Our target is a PemK/MazF family toxin from a type II toxin-antitoxin system of Azospirillum doebereinerae: MKRGDLVTIAQKGDYECKPRPAIVIQSDFFDAMDSVTVCLLTGERTEIATIRPALEPDEMNSLRERSWVQVDKIATIRRERVGKIFGRVSDTDMKRITASVAVFLGIA

Our starting binder is a nanobody of 116 residues: QVQLVESGGGLVQPGGRLRLSCAASGFTDRIHTMQWYRQSPGTERELVAAIGSSGVFKDYGDSVKGRFTISRDNAKTTVYLEMNSLKPEDTATYYCSAFTWNGDYWGRGTQVTVSS

The site combines target strand residues Thr8, Arg20, Pro21 and Phe86 to Arg88 with loop residues Pro19, Glu59, Met60, Ser62 to Arg64, Lys84 and Ile85. Numbering runs sequentially along each chain, without an antibody scheme. Every structure and outcome here comes from computation, and none from experiment. We compare each design with the parent sequence, the best one so far, and all mutations are in the binder.

We begin in CDR3 with p.Trp101Val/p.Asp104Thr, which is predicted to be damaging. In the parent, Trp101 rests against the target's Pro21, Leu63, Arg64 and Phe86, and Asp104 forms a salt bridge with its Lys84. The variant gives up a large ring and a charge together, and has no reliable pose. Either loss could be responsible.

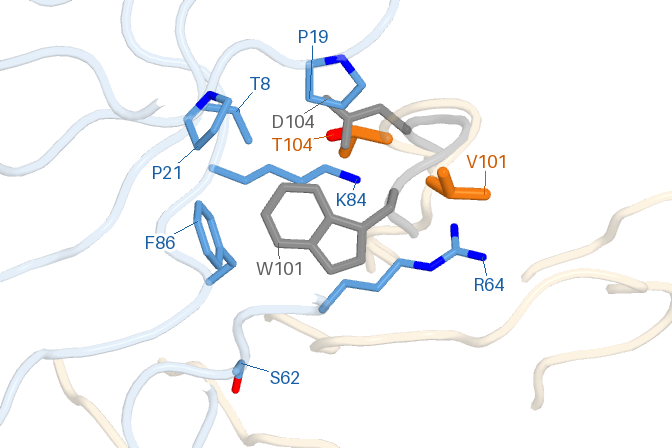
Here p.Trp101Val/p.Asp104Thr is laid onto the parent's pose near target Pro21, Arg64, Lys84 and Phe86, with old side chains gray, new ones orange and target residues blue. Dashes in these pictures mark polar contacts in a single prediction; the text counts only contacts that most of the models share.

The pair p.Val56Gly/p.Trp101Phe scores below the parent. Val56, in CDR2, lies against the target's Glu59 and Met60, and glycine has no side chain to offer them. Position 101 stays aromatic but shrinks. The complex cannot be modelled with confidence, and we cannot tell the two effects apart.

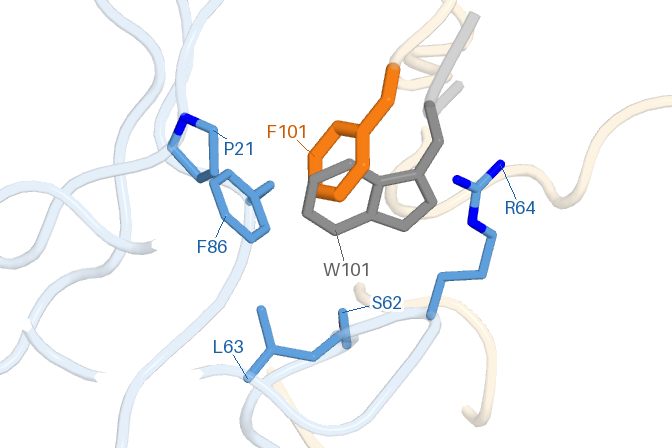
The p.Trp101Phe mutation is shown beside target Pro21, Leu63, Arg64 and Phe86.

In CDR1, p.Thr33Ile is predicted to be harmful. Thr33 touches the target's Phe86 and hydrogen bonds to its backbone. Isoleucine adds bulk and lacks the hydroxyl, either of which might explain why no dependable pose emerges.

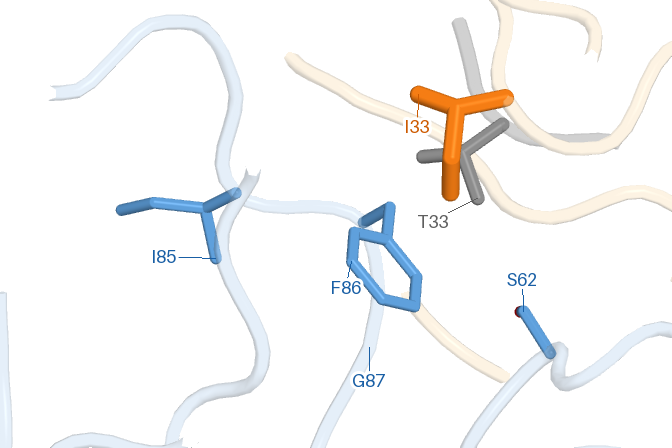
We see p.Thr33Ile near target Ile85, Phe86 and Gly87.

Also in CDR1, p.Arg30Tyr is predicted to boost binding. Arg30 has no lasting contact, whereas tyrosine settles against the target's Arg64. A neutral ring plausibly suits that neighbour better than another positive charge does.

The wider interface shifts too. The binder's Tyr37 gains a hydrogen bond to target Lys84, its Phe99 now touches that lysine, and its Ser54 bonds to the backbone of target Glu59. Meanwhile the binder's Thr33 and Gln35 lose their bonds to the target backbone, and its Asp59 is no longer close to the like-charged target Asp5. We carry Tyr30 forward.

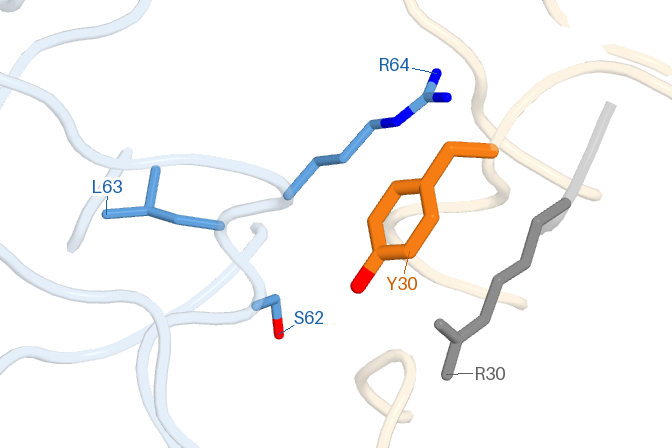
This view places p.Arg30Tyr beside target Ser62, Leu63 and Arg64.

With p.Gly52Asp/p.Phe57Gly, both in CDR2, the design is far inferior by the score. Gly52 only grazes the target's Ser62, but Phe57 spreads across its Met60, Phe86, Gly87 and Arg88. Removing that ring while placing an acid near target Glu59 leaves no credible pose, and both mutations are suspects.

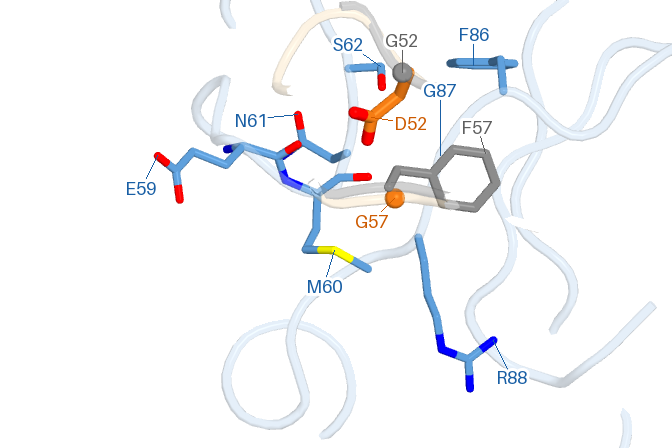
The pair p.Gly52Asp/p.Phe57Gly is overlaid on the parent's pose near target Glu59, Met60, Ser62 and Phe86.

Next, p.Val56Ser/p.Asn102Tyr is predicted to be severely damaging. Serine puts a small polar group where valine meets the target's Glu59 and Met60. In CDR3, a bulky tyrosine replaces an asparagine that only brushes target Lys18. Lost nonpolar contact or new crowding could be the cause, but the pose is too uncertain to say.

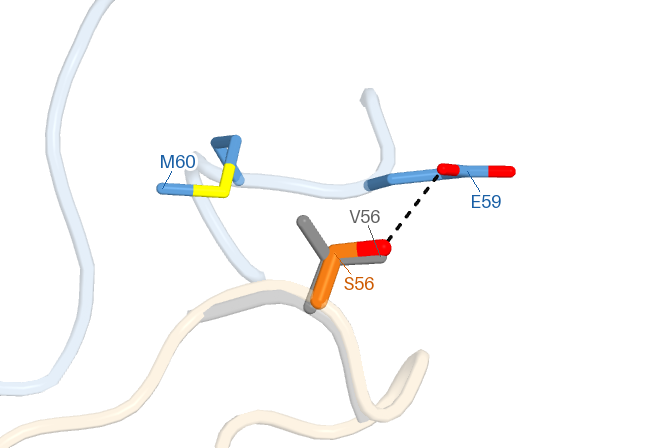
Here p.Val56Ser appears with target Glu59 and Met60.

On its own, p.Trp101Phe is predicted to be advantageous. In the current parent, Trp101 contacts the target's Thr8, Pro19, Arg20, Pro21 and Phe86. Phenylalanine keeps all of these except Arg20. The smaller ring may fit this largely nonpolar patch more comfortably, although the contacts alone do not explain the gain.

Notice that this mutation also appears in our earlier pair with Gly56. That casts suspicion on the glycine, though the parent has also acquired Tyr30 since then. Phe101 joins the parent sequence.

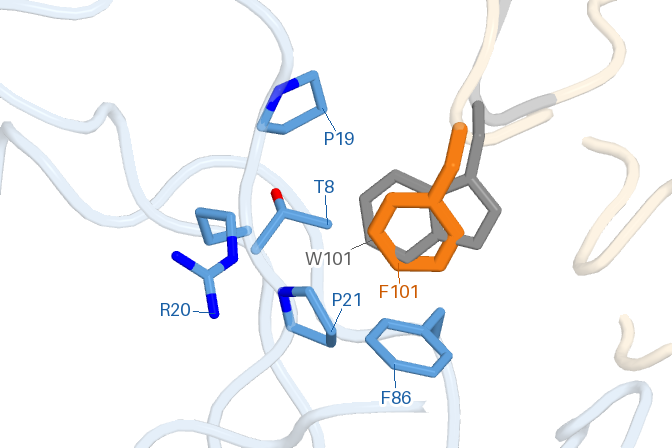
The p.Trp101Phe mutation is drawn among target Thr8, Pro19, Arg20, Pro21 and Phe86.

Back in CDR2, p.Val56Ile is predicted to be tolerated, scoring about level with the parent. Isoleucine meets the target's Glu59 and Met60 just as valine does, so its extra carbon seems to add nothing. We keep valine.

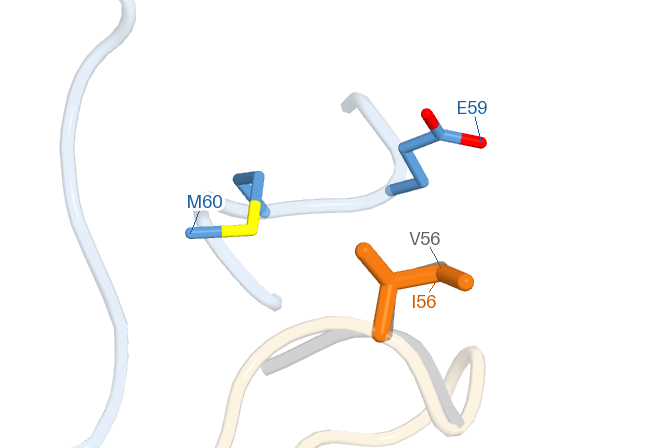
We see p.Val56Ile against target Glu59 and Met60.

One position along, p.Phe57Val scores far below the parent. The contacts of Phe57 with target Met60 and Phe86 to Arg88 give way to a complex with no trustworthy pose. This time the mutation stands alone. Valine is hydrophobic too, so the site probably needs the reach or flat face of the ring.

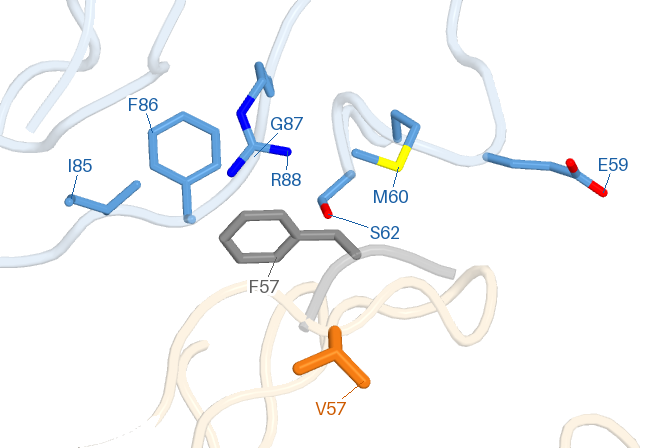
Here p.Phe57Val is superimposed on the parent's pose by target Met60, Phe86, Gly87 and Arg88.

For p.Gln35Asp, in CDR1, the prediction is that it is helpful. Glutamine merely lies against the target's Lys84, while aspartate forms a salt bridge with it. The binder's Thr33 also gains a hydrogen bond to that lysine. The positive charge now has both an acid and a hydroxyl as partners, a likely source of the improvement. Asp35 goes forward.

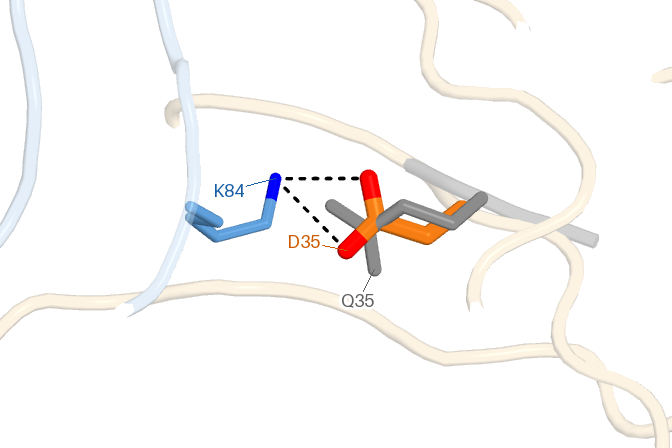
This close-up shows p.Gln35Asp with target Lys84.

The reversion p.Tyr30Arg is predicted to diminish binding sharply. Tyr30 by now covers the target's Leu63 and Arg64, and arginine holds on to neither. The binder's His32 takes up contact with both, and the backbone of its Asp29 bonds to Arg64. However, Thr33 loses its bond to target Lys84, and Phe101 leaves target Thr8 and Pro19. The tyrosine seems to help seat the binder well beyond its own contacts.

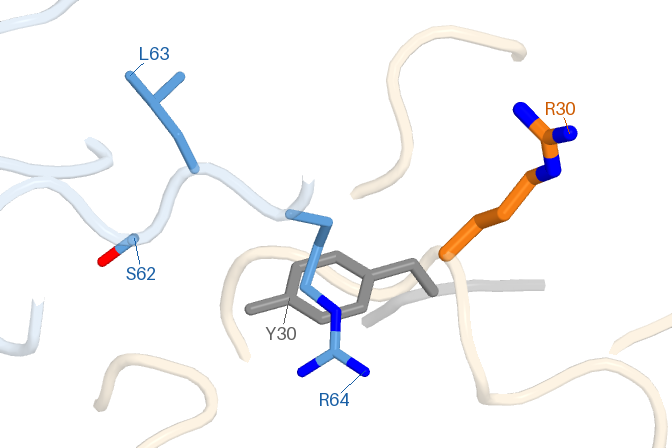
The p.Tyr30Arg mutation appears beside target Ser62, Leu63 and Arg64.

The combination p.His32Asn/p.Phe101Trp is inferior by the score. In CDR1, asparagine preserves the histidine's hydrogen bond to the backbone of target Ser62. Tryptophan keeps the phenylalanine's contacts and adds target Arg20, so a broader footprint need not score higher. This agrees with the earlier preference for Phe101, but Asn32 may share the cost.

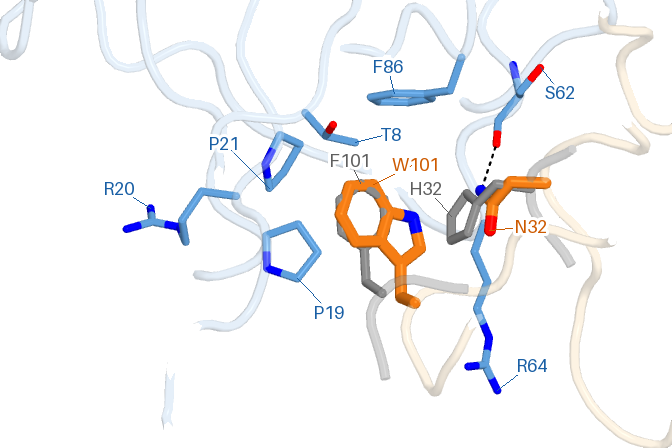
We see p.His32Asn/p.Phe101Trp with target Thr8, Pro19, Arg20, Pro21, Ser62 and Phe86.

Now take p.Thr33Ala/p.Ser53Thr, which is predicted to be very harmful. Alanine still touches the target's Phe86 but cannot hydrogen bond to its Lys84. In CDR2, Thr53 makes a backbone hydrogen bond with target Ser62, which serine only skims.

Elsewhere, the binder's His32 reaches target Phe86, and its Ser97 and Asp104 engage Lys84. Yet Tyr30 loses target Leu63, and Phe101 loses Thr8 and Pro19. A need for the hydroxyl at position 33 would fit both this and the isoleucine result, though Thr53 is never tested alone.

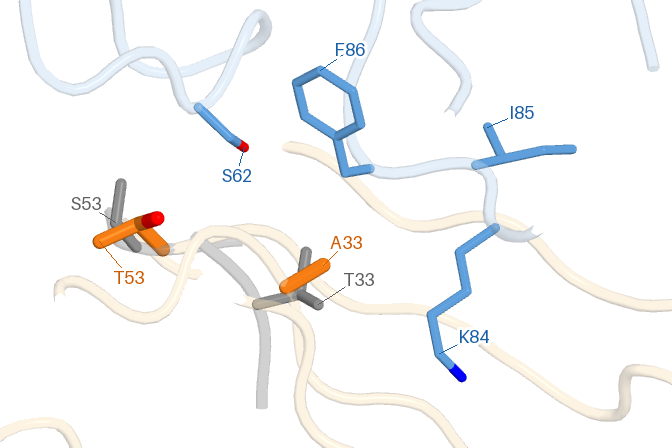
Here p.Thr33Ala/p.Ser53Thr is shown near target Ser62, Lys84 and Phe86.

The design p.Gly52Asn/p.Asn102Asp scores above the parent. Where glycine hardly meets the target, Asn52 hydrogen bonds to Ser62 and to the backbone of Glu59. An amide can both donate and accept hydrogen bonds, which suits this polar loop. Asp102 gives up a faint contact with target Lys18 and makes no persistent new one. The contacts point toward Asn52, but the two mutations arrive together, and both are carried forward.

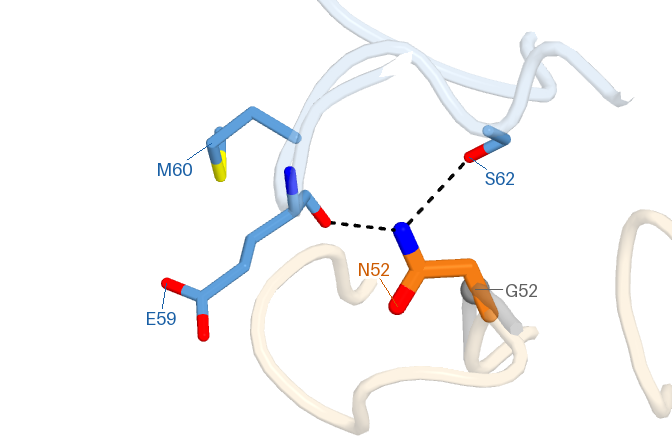
The p.Gly52Asn mutation is drawn with target Glu59, Met60 and Ser62.

At the same CDR2 position, p.Asn52Ser is predicted to diminish binding. Serine loses both hydrogen bonds and stays only in light contact with the target's Glu59 and Ser62. A new bond from the binder's Tyr30 to the Ser62 backbone does not make up the difference. Since Asp102 is unchanged, this supports a contribution from Asn52 itself, probably through its longer reach.

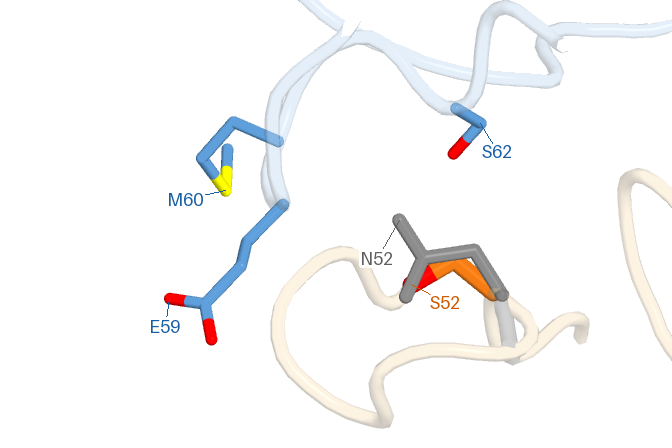
This view shows p.Asn52Ser next to target Glu59, Met60 and Ser62.

Returning to CDR1, p.Tyr30Ile scores below the parent. Tyrosine lies across the target's Leu63 and Arg64, whereas isoleucine just grazes Arg64, and the binder's His32 picks up contact with that arginine. A branched hydrophobic side chain appears to be an incomplete substitute for the ring.

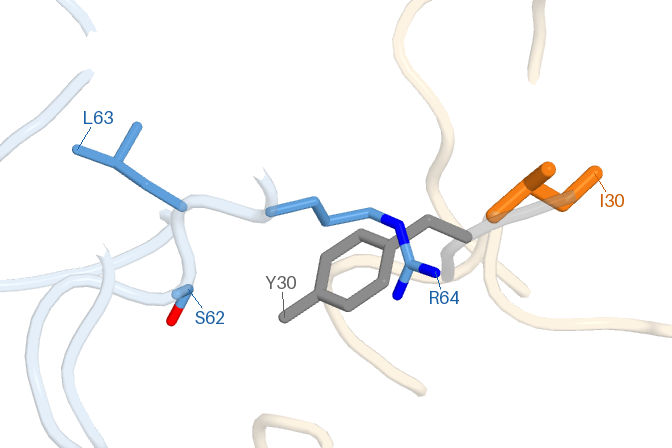
We see p.Tyr30Ile by target Ser62, Leu63 and Arg64.

In CDR2, p.Phe57Met is predicted to be strongly damaging. Phe57 here sits against the target's Met60, Ile85, Phe86 and Gly87, and with methionine no convincing pose is found. Methionine is long and nonpolar, but flexible. Taken with valine and glycine, it suggests that this surface favors a rigid aromatic face.

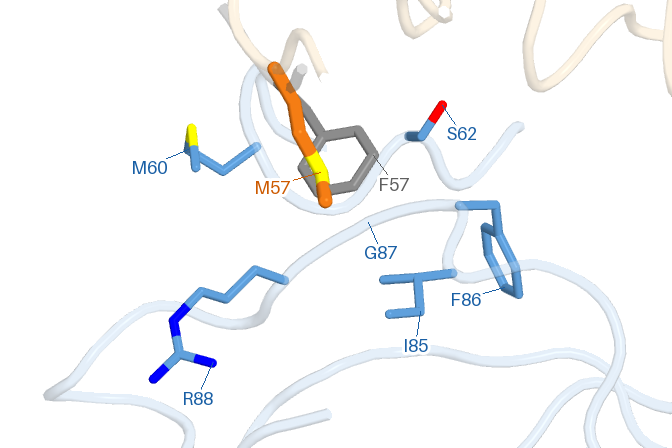
Here p.Phe57Met appears among target Met60, Ile85, Phe86 and Gly87.

With p.Tyr30Ser, the design falls far below the parent by the score. Serine keeps a hydroxyl but has no stable contact with the target's Leu63 or Arg64. The binder's His32 and Phe57 pick up target Arg64 and Arg88 respectively, and its Lys65 comes near the like-charged target Lys2. As with Arg30, Thr33 loses its bond to target Lys84 and Phe101 loses Thr8 and Pro19. Across the variants at position 30, the ring looks like the feature that matters.

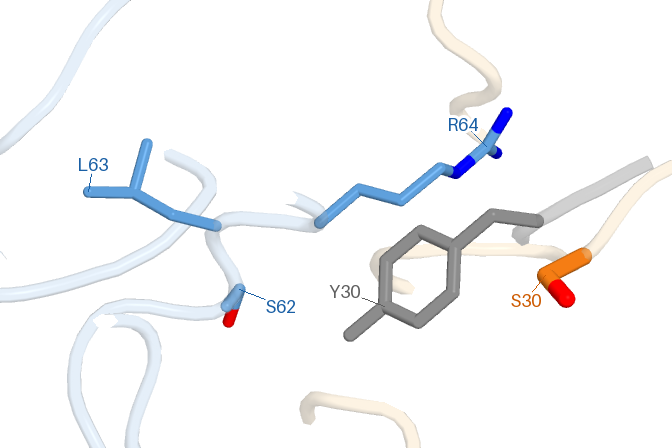
The p.Tyr30Ser mutation is shown with target Ser62, Leu63 and Arg64.

The best design overall therefore carries p.Arg30Tyr/p.Gln35Asp/p.Gly52Asn/p.Trp101Phe/p.Asn102Asp. It scores far above the starting nanobody, and its interface is predicted with confidence.

Its sequence is: QVQLVESGGGLVQPGGRLRLSCAASGFTDYIHTMDWYRQSPGTERELVAAINSSGVFKDYGDSVKGRFTISRDNAKTTVYLEMNSLKPEDTATYYCSAFTFDGDYWGRGTQVTVSS

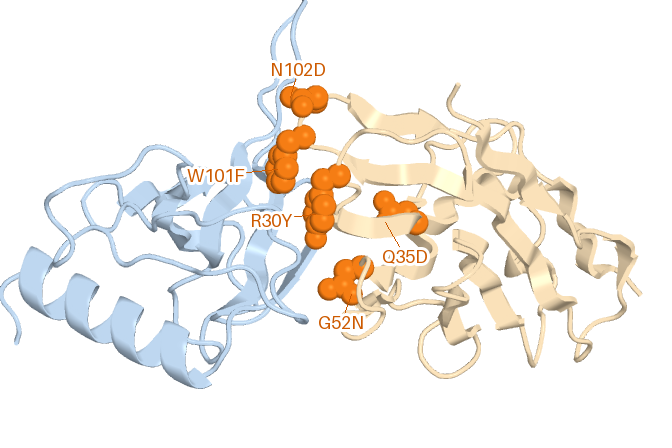
The whole final complex has the target in pale blue, the binder in pale orange and the side chains that differ from the start as orange spheres.

So what does this target want from a binder? The predictions favor aromatic rings on its nonpolar surfaces: Phe57 against target Met60 and Ile85 to Gly87, Phe101 against Thr8, Pro19, Pro21 and Phe86, and Tyr30 against Leu63 and Arg64. The binder's Phe99, never varied, also covers target Thr8, Lys84 and Phe86. Position 56 does equally well with valine or isoleucine against target Glu59 and Met60.

Around those rings, the predictions favor well-placed polar partners. The binder's Asp35 and Thr33 give target Lys84 a salt bridge and a hydrogen bond, while its His32, Asn52 and Ser54 hydrogen bond to the target loop from Glu59 to Ser62.

They argue against arginine, isoleucine or serine at position 30, a nonaromatic residue at 57, isoleucine at 33, serine at 52, and the larger tryptophan at 101. Glycine or serine at 56 and alanine at 33 also look unwise, although that evidence comes only from paired mutations.